The target was a galectin from Boreoeutheria.

Target sequence: MRIRGVVSEKAGRFHVNLLCSEEKDADNALHFNPRLDQSVVVFNTKKGGAWGKEERGRGNPFHHGQPFEVFLIATEKGFKAVIGDAEHHHFLYRIQPEHVRVMEVGGDLQLESVKIF

Starting nanobody, numbered sequentially rather than by an antibody scheme: EVQLVESGGGLVQPGGSLTLSCAASGFTFSKYYMAWYRQAPGKKRELVAAIGTGGFKFYMDSVKGRFTISRDNAKNSVYLQMNSLRAEDTAVYYCARLNYRDPGGISWGQGTLVTVSS

Structure prediction before any mutation:
Amino acid sequence: MRIRGVVSEKAGRFHVNLLCSEEKDADNALHFNPRLDQSVVVFNTKKGGAWGKEERGRGNPFHHGQPFEVFLIATEKGFKAVIGDAEHHHFLYRIQPEHVRVMEVGGDLQLESVKIF
Amino acid sequence: EVQLVESGGGLVQPGGSLTLSCAASGFTFSKYYMAWYRQAPGKKRELVAAIGTGGFKFYMDSVKGRFTISRDNAKNSVYLQMNSLRAEDTAVYYCARLNYRDPGGISWGQGTLVTVSS
């Protein structure tokens, strides 16, 4: 899937969640969380209401007030995050991608488009 | 010719509910992602929810848990159930056919007004 938007001028964080259902406490197969306030991109899962171990991609490719393009690609082994034409991180599956039913986007961004392949 | 016709908008009190409907024609409905956008006065049009061909769903965080998108391929229709409505949900709501891979891009309906006020 491809996500295009603009990071807010005073952005702290934004997120993309790949959820397994519409339920309130749905398992989260991928929590993709750029944290401009910490200069890091965090990846995690949530199972049964509990967060897993955080993974962090190298560097911070997101900048206040600037446009971005992100690909989140379900590969054979994991979710690959490609940001600005460069692979940022490869998050090995903890929940199989076939269980993903809902995508949620929120936080300090202006979302321009979402394309799902 | 692609046609998207919205209905179900109206005036509702805060905390109330509405169901928006969109009747589609002029294309193979089951092969396209469908979406609801909204545009408040003086604001840019924003994506609210979308639904894929296999039932995959997208929501903006601000509406998730309150709004539910669904589709009926037999009736060529897409729906937006809106619950727990707030004043900030006041907008013209547009049905859209998403087709990023085609040169034509997004096809829009005419819109239906939703007003949330006391």
């Amino acid at each position: 899937m491809r996500i295009r938007g603009v990071v807010s001028e005073k952005a702290g964080r934004f997120h993309v969640n790949l959820l397994c259902s519409e339920e309130k406490d749905a398992d989260n197969a991928l929590h993709f969380n750029p944290r401009l306030d910490q200069s890091v991109v965090v990846f995690n899962t949530k199972k049964g209401g509990a967060w897993g171990k955080e993974e962090r991609g190298r560097g911070n490719p997101f900048h206040h007030g600037q446009p971005f393009e992100v690909f989140l690609i379900a590969t054979e082994k994991g979710f690959k995050a490609v940001i600005g034409d460069a692979e940022h991180h490869h998050f090995l599956y903890r929940i199989q991608p076939e269980h993903v039913r809902v995508m949620e986007v929120g936080g300090d961004l202006q979302l321009e488009s979402v394309k799902i392949f | 010719e692609v046609q998207l016709v919205e209905s179900g908008g109206g005036l509702v009190q805060p905390g109330g509910s509405l169901t928006l409907s969109c009747a589609a024609s002029g294309f193979t409905f089951s092969k396209y992602y469908m979406a609801w956008y909204r545009q408040a006065p003086g604001k840019k049009r924003e994506l609210v929810a979308a639904i894929g061909t296999g039932g995959f769903k997208f929501y903006m965080d601000s509406v998730k848990g309150r709004f539910t998108i669904s589709r009926d391929n037999a009736k060529n229709s897409v729906y937006l159930q809106m619950n727990s409505l707030r004043a900030e949900d006041t907008a013209v709501y547009y049905c859209a056919r998403l087709n990023y891979r085609d040169p034509g891009g997004i096809s829009w309906g005419q819109g239906t007004l939703v007003t949330v006020s006391s």

All structures and binding outcomes here were predicted by computer, with designs judged by a model's scoring of the interface rather than by measurement.

The first variant, p.Tyr33Arg in CDR1, left computed binding about the same. Tyrosine had rested against target Ile116, and arginine did likewise, while binder Leu47 picked up a contact with target Val114. The long stem of arginine could probably stand in for the ring here. The starting design remained the reference, meaning the best design so far.

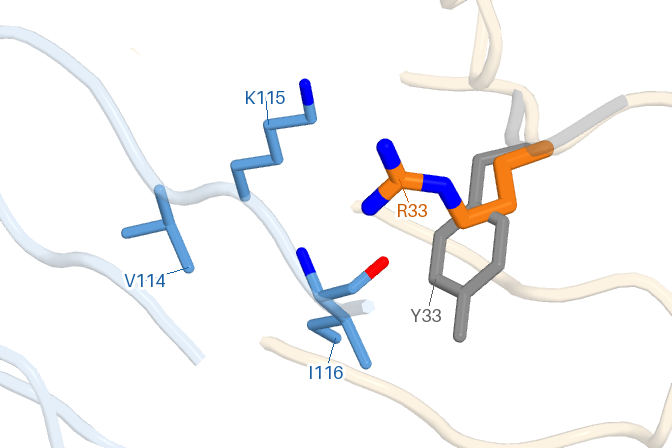
The p.Tyr33Arg edit, with the old side chain in gray, the new one in orange, and target Val114, Lys115 and Ile116 in blue. In every panel, a dashed line is a polar contact in that particular model; only those that persist from model to model count as bonds in the text.

In CDR2, p.Gly55Glu was predicted to weaken binding. Glycine had only grazed target Arg101, and although a glutamate might seem a natural partner for that arginine, the variant could not be placed reliably on the target. The loop may have needed glycine's small size or backbone freedom, and Gly55 stayed.

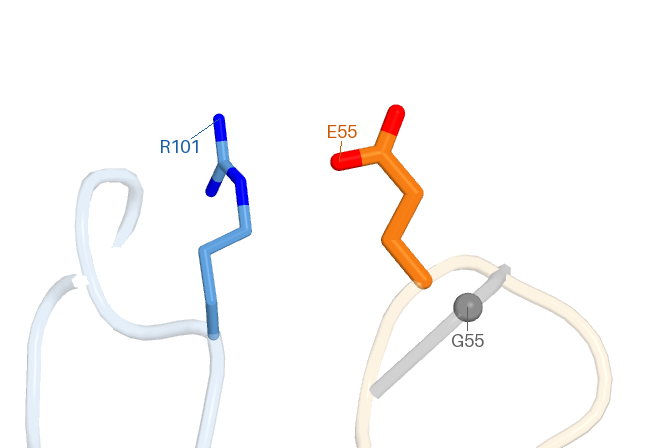
The p.Gly55Glu edit beside target Arg101.

With p.Phe56Val, expected affinity was essentially unchanged. The CDR2 phenylalanine had lain against target Arg101, Val102, Met103 and Ile116, whereas valine merely brushed Arg101 and Met103. Binder Tyr59 also lost its packing against target Glu22. Shedding this contact at no clear cost suggested that the ring was dispensable, but the edit was not adopted.

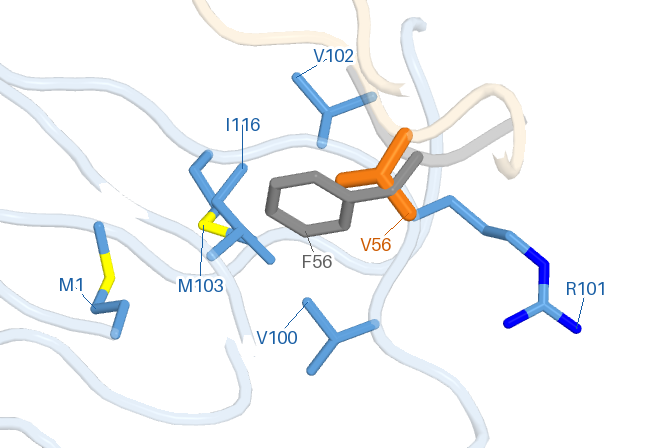
The p.Phe56Val edit with target Met1, Val100 to Met103, and Ile116.

The CDR2 pair p.Phe58Tyr + p.Tyr59Gly was inferior by the score and was dropped. Phe58 had sat among target Met103, Val105, Leu111 and Val114. Tyr59 had hydrogen-bonded to target Glu22, leaned on Val102 and paired its backbone with Met103 and Val105. The variant gave no dependable binding geometry. Either a hydroxyl in a greasy patch or a flexible glycine in a paired strand could have been responsible.

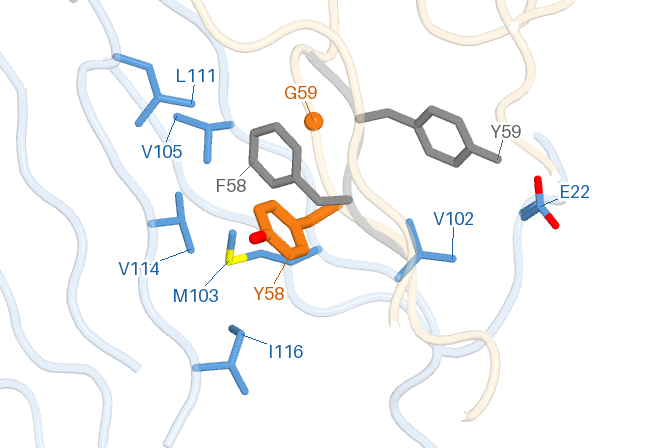
The p.Phe58Tyr + p.Tyr59Gly edits with target residues including Glu22, Met103, Val105, Leu111 and Val114.

Computed binding went up with p.Tyr100Glu in CDR3, and this variant became the reference. Tyrosine had packed against target Lys115, while glutamate made a backbone-mediated hydrogen bond with that residue. An acidic group near a lysine may also have been electrostatically favorable, although no salt bridge was seen.

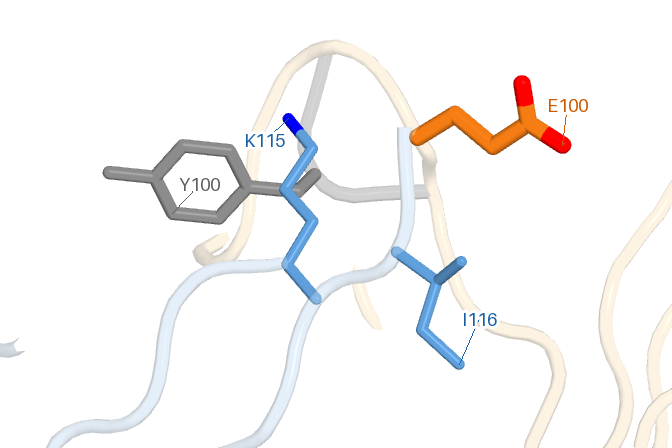
The p.Tyr100Glu edit near target Lys115 and Ile116, with the old binder laid onto the new pose.

Next, p.Glu100Leu + p.Arg101Gly was expected to reduce affinity. Leucine gave up the hydrogen bond to target Lys115 and made only glancing contact with Lys115 and Ile116. Binder position 101 skimmed that same lysine both before and after. The lost bond was a plausible cause, but a looser CDR3 could also have contributed, and neither edit was kept.

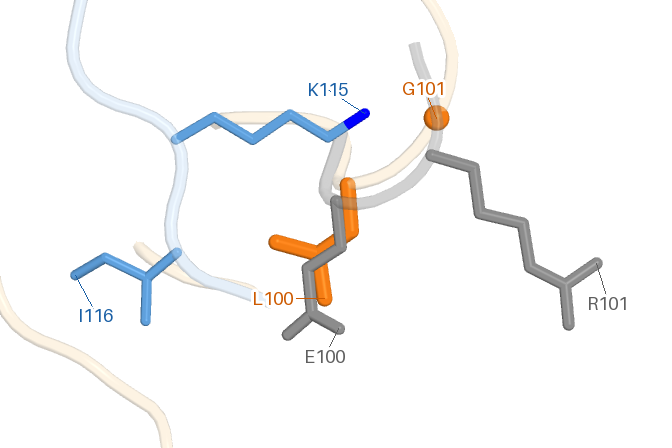
The p.Glu100Leu + p.Arg101Gly edits beside target Lys115 and Ile116.

The p.Tyr59Trp variant was level with the reference by the score. Tryptophan preserved the backbone pairing and the packing against target Glu22 and Val102, but its hydrogen bond went to target Glu104 instead of Glu22. Binder Lys64 gained a salt bridge to Glu104, and binder Met60 reached target Val105. Another large aromatic residue apparently served equally well, yet the added contacts brought no clear benefit, so Tyr59 stayed.

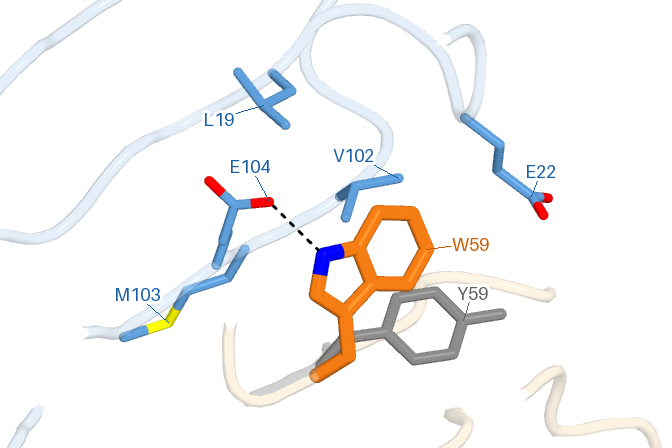
The p.Tyr59Trp edit with target Leu19, Glu22 and Val102 to Glu104.

Back in CDR1, p.Tyr33Asn was predicted to strengthen binding. Asparagine touched target Ile116 more lightly than tyrosine had, and binder Phe56 gained a contact with target Val100. A smaller polar residue may have let the neighboring loop settle, though the contacts offered only a partial explanation. The reference now carried Asn33 and Glu100.

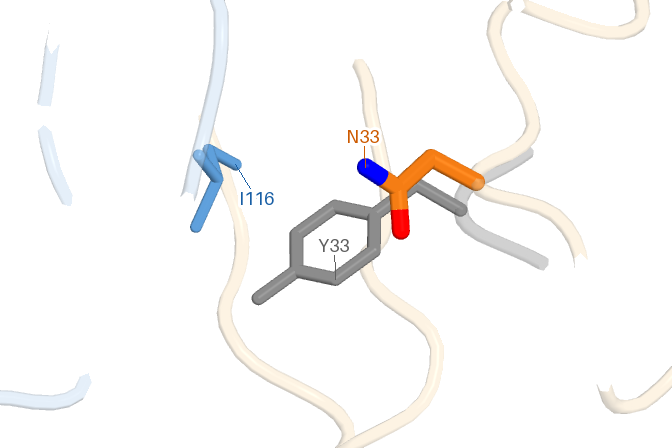
The p.Tyr33Asn edit next to target Ile116.

From there, p.Asn33Arg was expected to give a weaker binder. Both residues made only faint contact with target Ile116, but binder Asp61 stopped packing against target Val105. The result fitted the first variant: arginine had matched tyrosine, and asparagine had since surpassed tyrosine. Asn33 was retained.

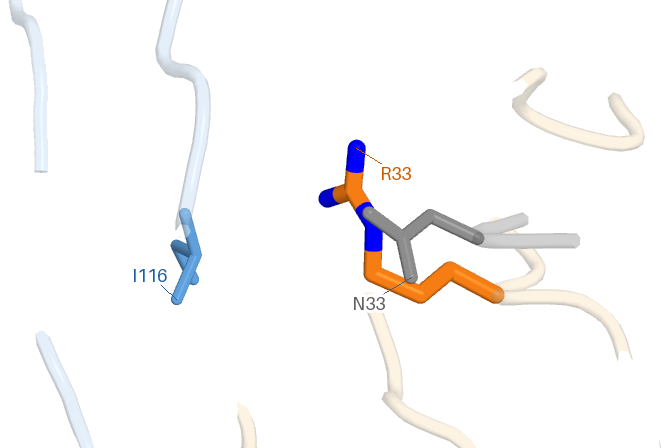
The p.Asn33Arg edit next to target Ile116.

Computed binding went down with p.Lys57Ile + p.Tyr59Met. In CDR2, isoleucine maintained the backbone hydrogen bonds to target Arg101 and Met103 but could not reproduce lysine's salt bridge with target Glu22. Methionine held only the backbone bond to target Met103, losing the one to Val105 and the contacts with Glu22 and Val102. Binder Met60 also came away from target Leu111. Both edits removed polar interactions, so neither could be singled out, and both were discarded.

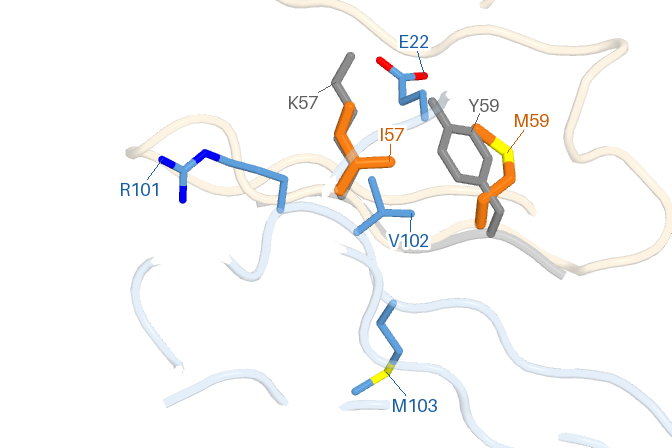
The p.Lys57Ile + p.Tyr59Met edits with target Glu22 and Arg101 to Met103.

The p.Asn33Ile variant was inferior to the reference by the score. Despite being hydrophobic, isoleucine made no lasting contact with target Ile116 or anything else on the target, and binder Phe56 lost its contact with target Val100. A nonpolar neighbor evidently was not enough to make a branched, greasy side chain useful here.

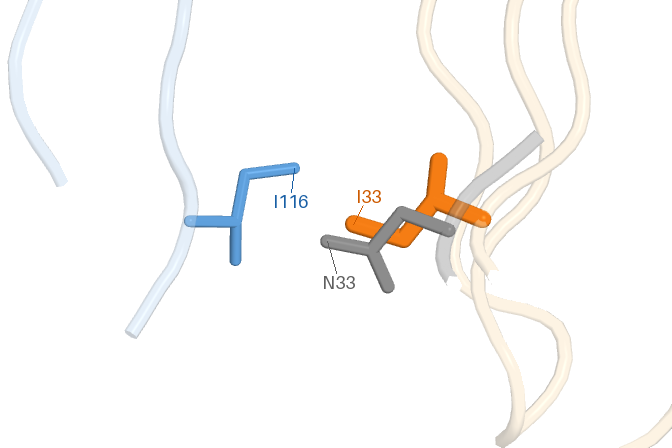
The p.Asn33Ile edit with target Ile116.

On its own, p.Phe58Trp was expected to reduce affinity sharply. Phenylalanine had fitted the hydrophobic patch formed by target Met103, Val105, Leu111 and Val114, whereas the tryptophan variant had no trustworthy docked arrangement. The larger ring system was probably too bulky for the space, though no particular clash could be established. The reference stood.

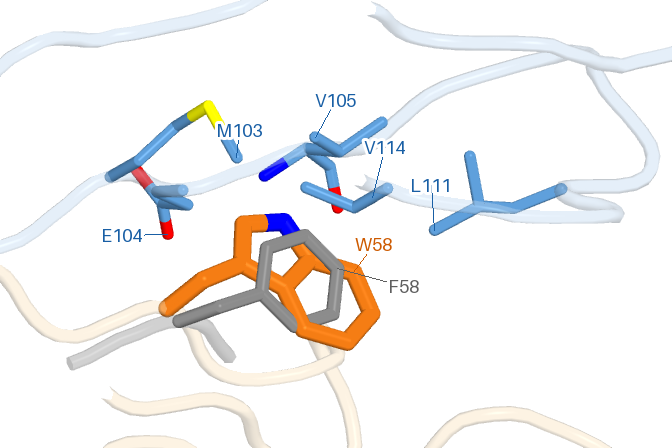
The p.Phe58Trp edit among target Met103 to Val105, Leu111 and Val114.

The p.Tyr59Gln variant was expected to be a far weaker binder and was set aside. Glutamine preserved the backbone pairing and, like tryptophan, hydrogen-bonded to target Glu104 while binder Lys64 formed a salt bridge there. Unlike tryptophan, it lost all contact with target Glu22. Binder Asp61 also lost its hydrogen bond to target His15 and its packing against Val105 and Gly106. The comparison suggested that an aromatic ring reaching Glu22 helped seat this whole stretch.

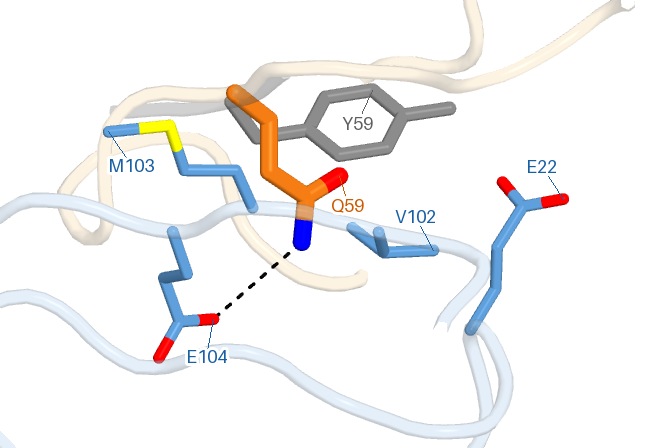
The p.Tyr59Gln edit with target Glu22 and Val102 to Glu104.

Tested alone, p.Phe58Tyr sent computed binding far down and was not kept. Phenylalanine's contacts with the hydrophobic patch gave way to a complex that could not be modelled with confidence. Only a hydroxyl had been added, which pointed to a site with little spare room or no partner for a buried polar group. This edit might therefore have sufficed to spoil the earlier pair with p.Tyr59Gly.

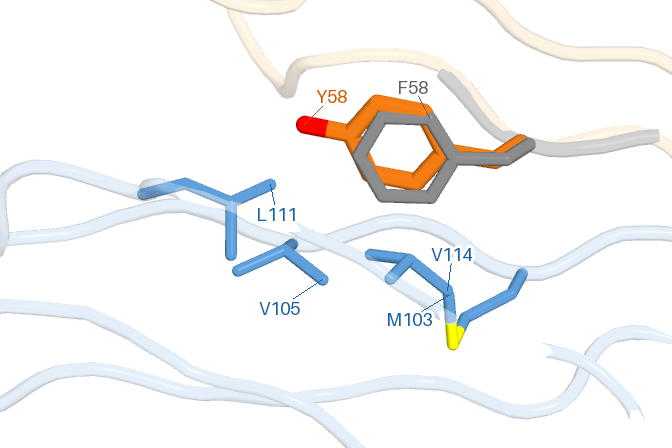
The p.Phe58Tyr edit among target Met103, Val105, Leu111 and Val114.

The p.Lys57Asn edit was predicted to weaken binding greatly. Lysine had supplied a salt bridge to target Glu22 alongside backbone bonds to target Arg101 and Met103, and with asparagine no convincing placement emerged. A short, neutral side chain could not replace the charge pair, and asparagine's modest preference for strands may have added to the cost. Lys57 stayed.

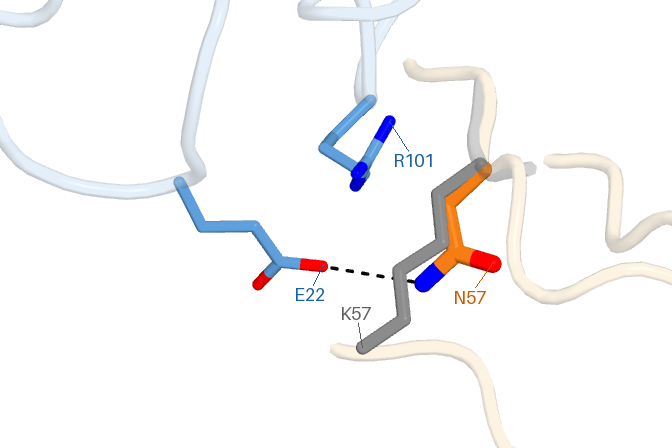
The p.Lys57Asn edit near target Glu22 and Arg101.

Together, p.Phe56Leu + p.Phe58Met were expected to enhance affinity, and both entered the reference. Leu56 held on to target Met1, Val100, Arg101 and Ile116 while releasing Val102 and Met103. Met58 still met target Met103, Val105 and Leu111, though not Val114.

Elsewhere, binder Asn33 and Tyr37 gained hydrogen bonds to the backbones of target Ile116 and Glu112, respectively. Binder Leu47 reached target Ser113, and a close approach of like charges between binder Asp61 and target Glu104 disappeared. Slimmer, more flexible hydrophobic residues may have allowed a closer overall fit, but the gain could not be assigned to either edit alone.

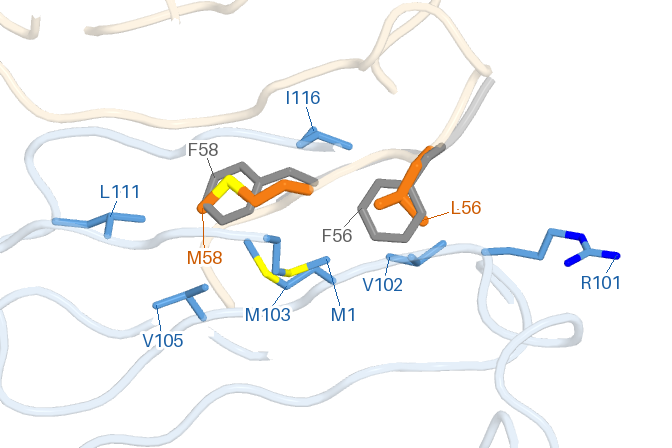
The p.Phe56Leu + p.Phe58Met edits with target residues including Met1, Arg101, Met103, Val105, Leu111 and Ile116.

The charge reversal p.Lys57Asp was far inferior by the score and was rejected. Aspartate put a negative charge beside target Glu22 where the salt bridge had been, and the backbone bond to target Arg101 was lost. Binder Tyr59 also lost its hydrogen bond and packing with Glu22. Taken with the isoleucine and asparagine variants, this argued for a long, positively charged side chain here.

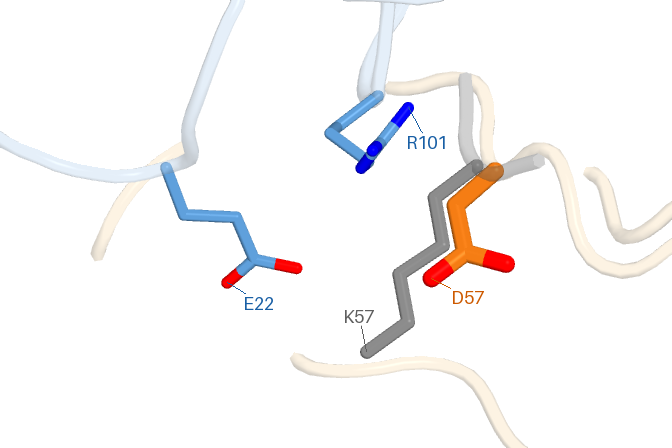
The p.Lys57Asp edit near target Glu22 and Arg101.

With p.Phe29Val in CDR1, computed binding went up, and the edit was kept. Neither residue had any persistent contact with the target. Binder Met58 gained a contact with target Val114, while binder Tyr59 stopped packing against target Glu22. An indirect effect on loop shape was possible, but the contacts did not explain the gain.

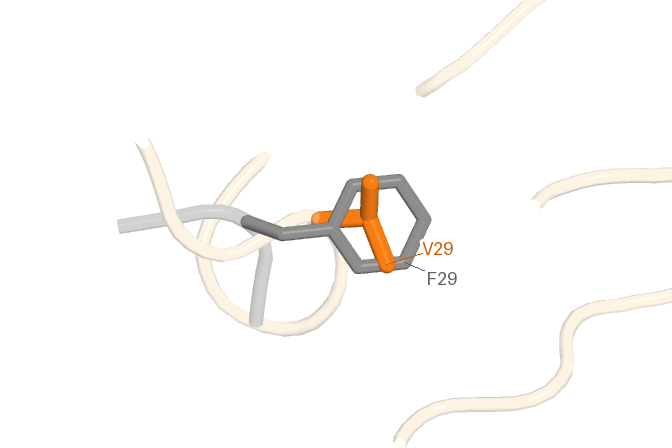
The p.Phe29Val edit, with no target residue close enough to be drawn.

The best design overall carried p.Phe29Val + p.Tyr33Asn + p.Phe56Leu + p.Phe58Met + p.Tyr100Glu. It was expected to be a far stronger binder than the starting nanobody, and its interface was predicted with confidence.

Final sequence: EVQLVESGGGLVQPGGSLTLSCAASGFTVSKYNMAWYRQAPGKKRELVAAIGTGGLKMYMDSVKGRFTISRDNAKNSVYLQMNSLRAEDTAVYYCARLNERDPGGISWGQGTLVTVSS

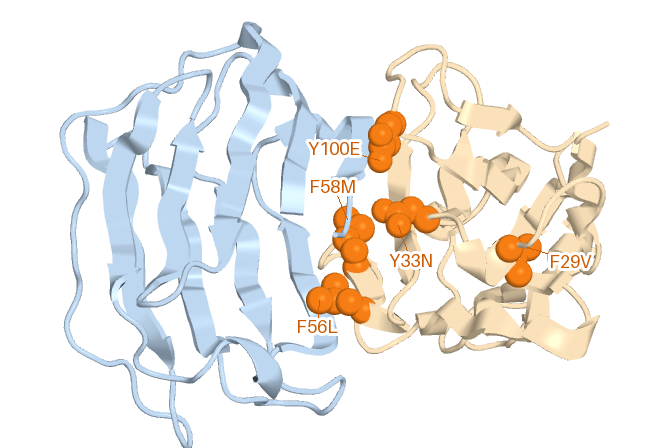
The whole final complex, with the target in pale blue, the binder in pale orange and the side chains that differ from the start as orange spheres.

The predictions favored a binder whose CDR2 and adjoining framework ran along the target strand from Arg101 to Val105, held by backbone hydrogen bonds from binder positions 57, 59 and 61. On that stretch they preferred lysine at 57 to pair with target Glu22, and an aromatic residue at 59, either tyrosine or tryptophan. Position 58 suited phenylalanine or methionine against target Met103, Val105, Leu111 and Val114. Position 56 tolerated smaller hydrophobic residues, and Leu56 with Met58 was the best combination tried.

Around this core, the predictions favored a small polar asparagine at 33, bonded to the backbone of target Ile116, and glutamate at 100 beside target Lys115. Valine at 29 helped for unclear reasons. The final model also used binder Tyr37, Leu47, Met60, Asp61 and Lys64, along with salt bridges from binder Asp102 to target Arg2 and Arg4, though those binder positions were never varied. The clearest things to avoid were tyrosine or tryptophan at 58, loss or reversal of the charge at 57, a nonaromatic residue at 59, and glutamate in place of Gly55.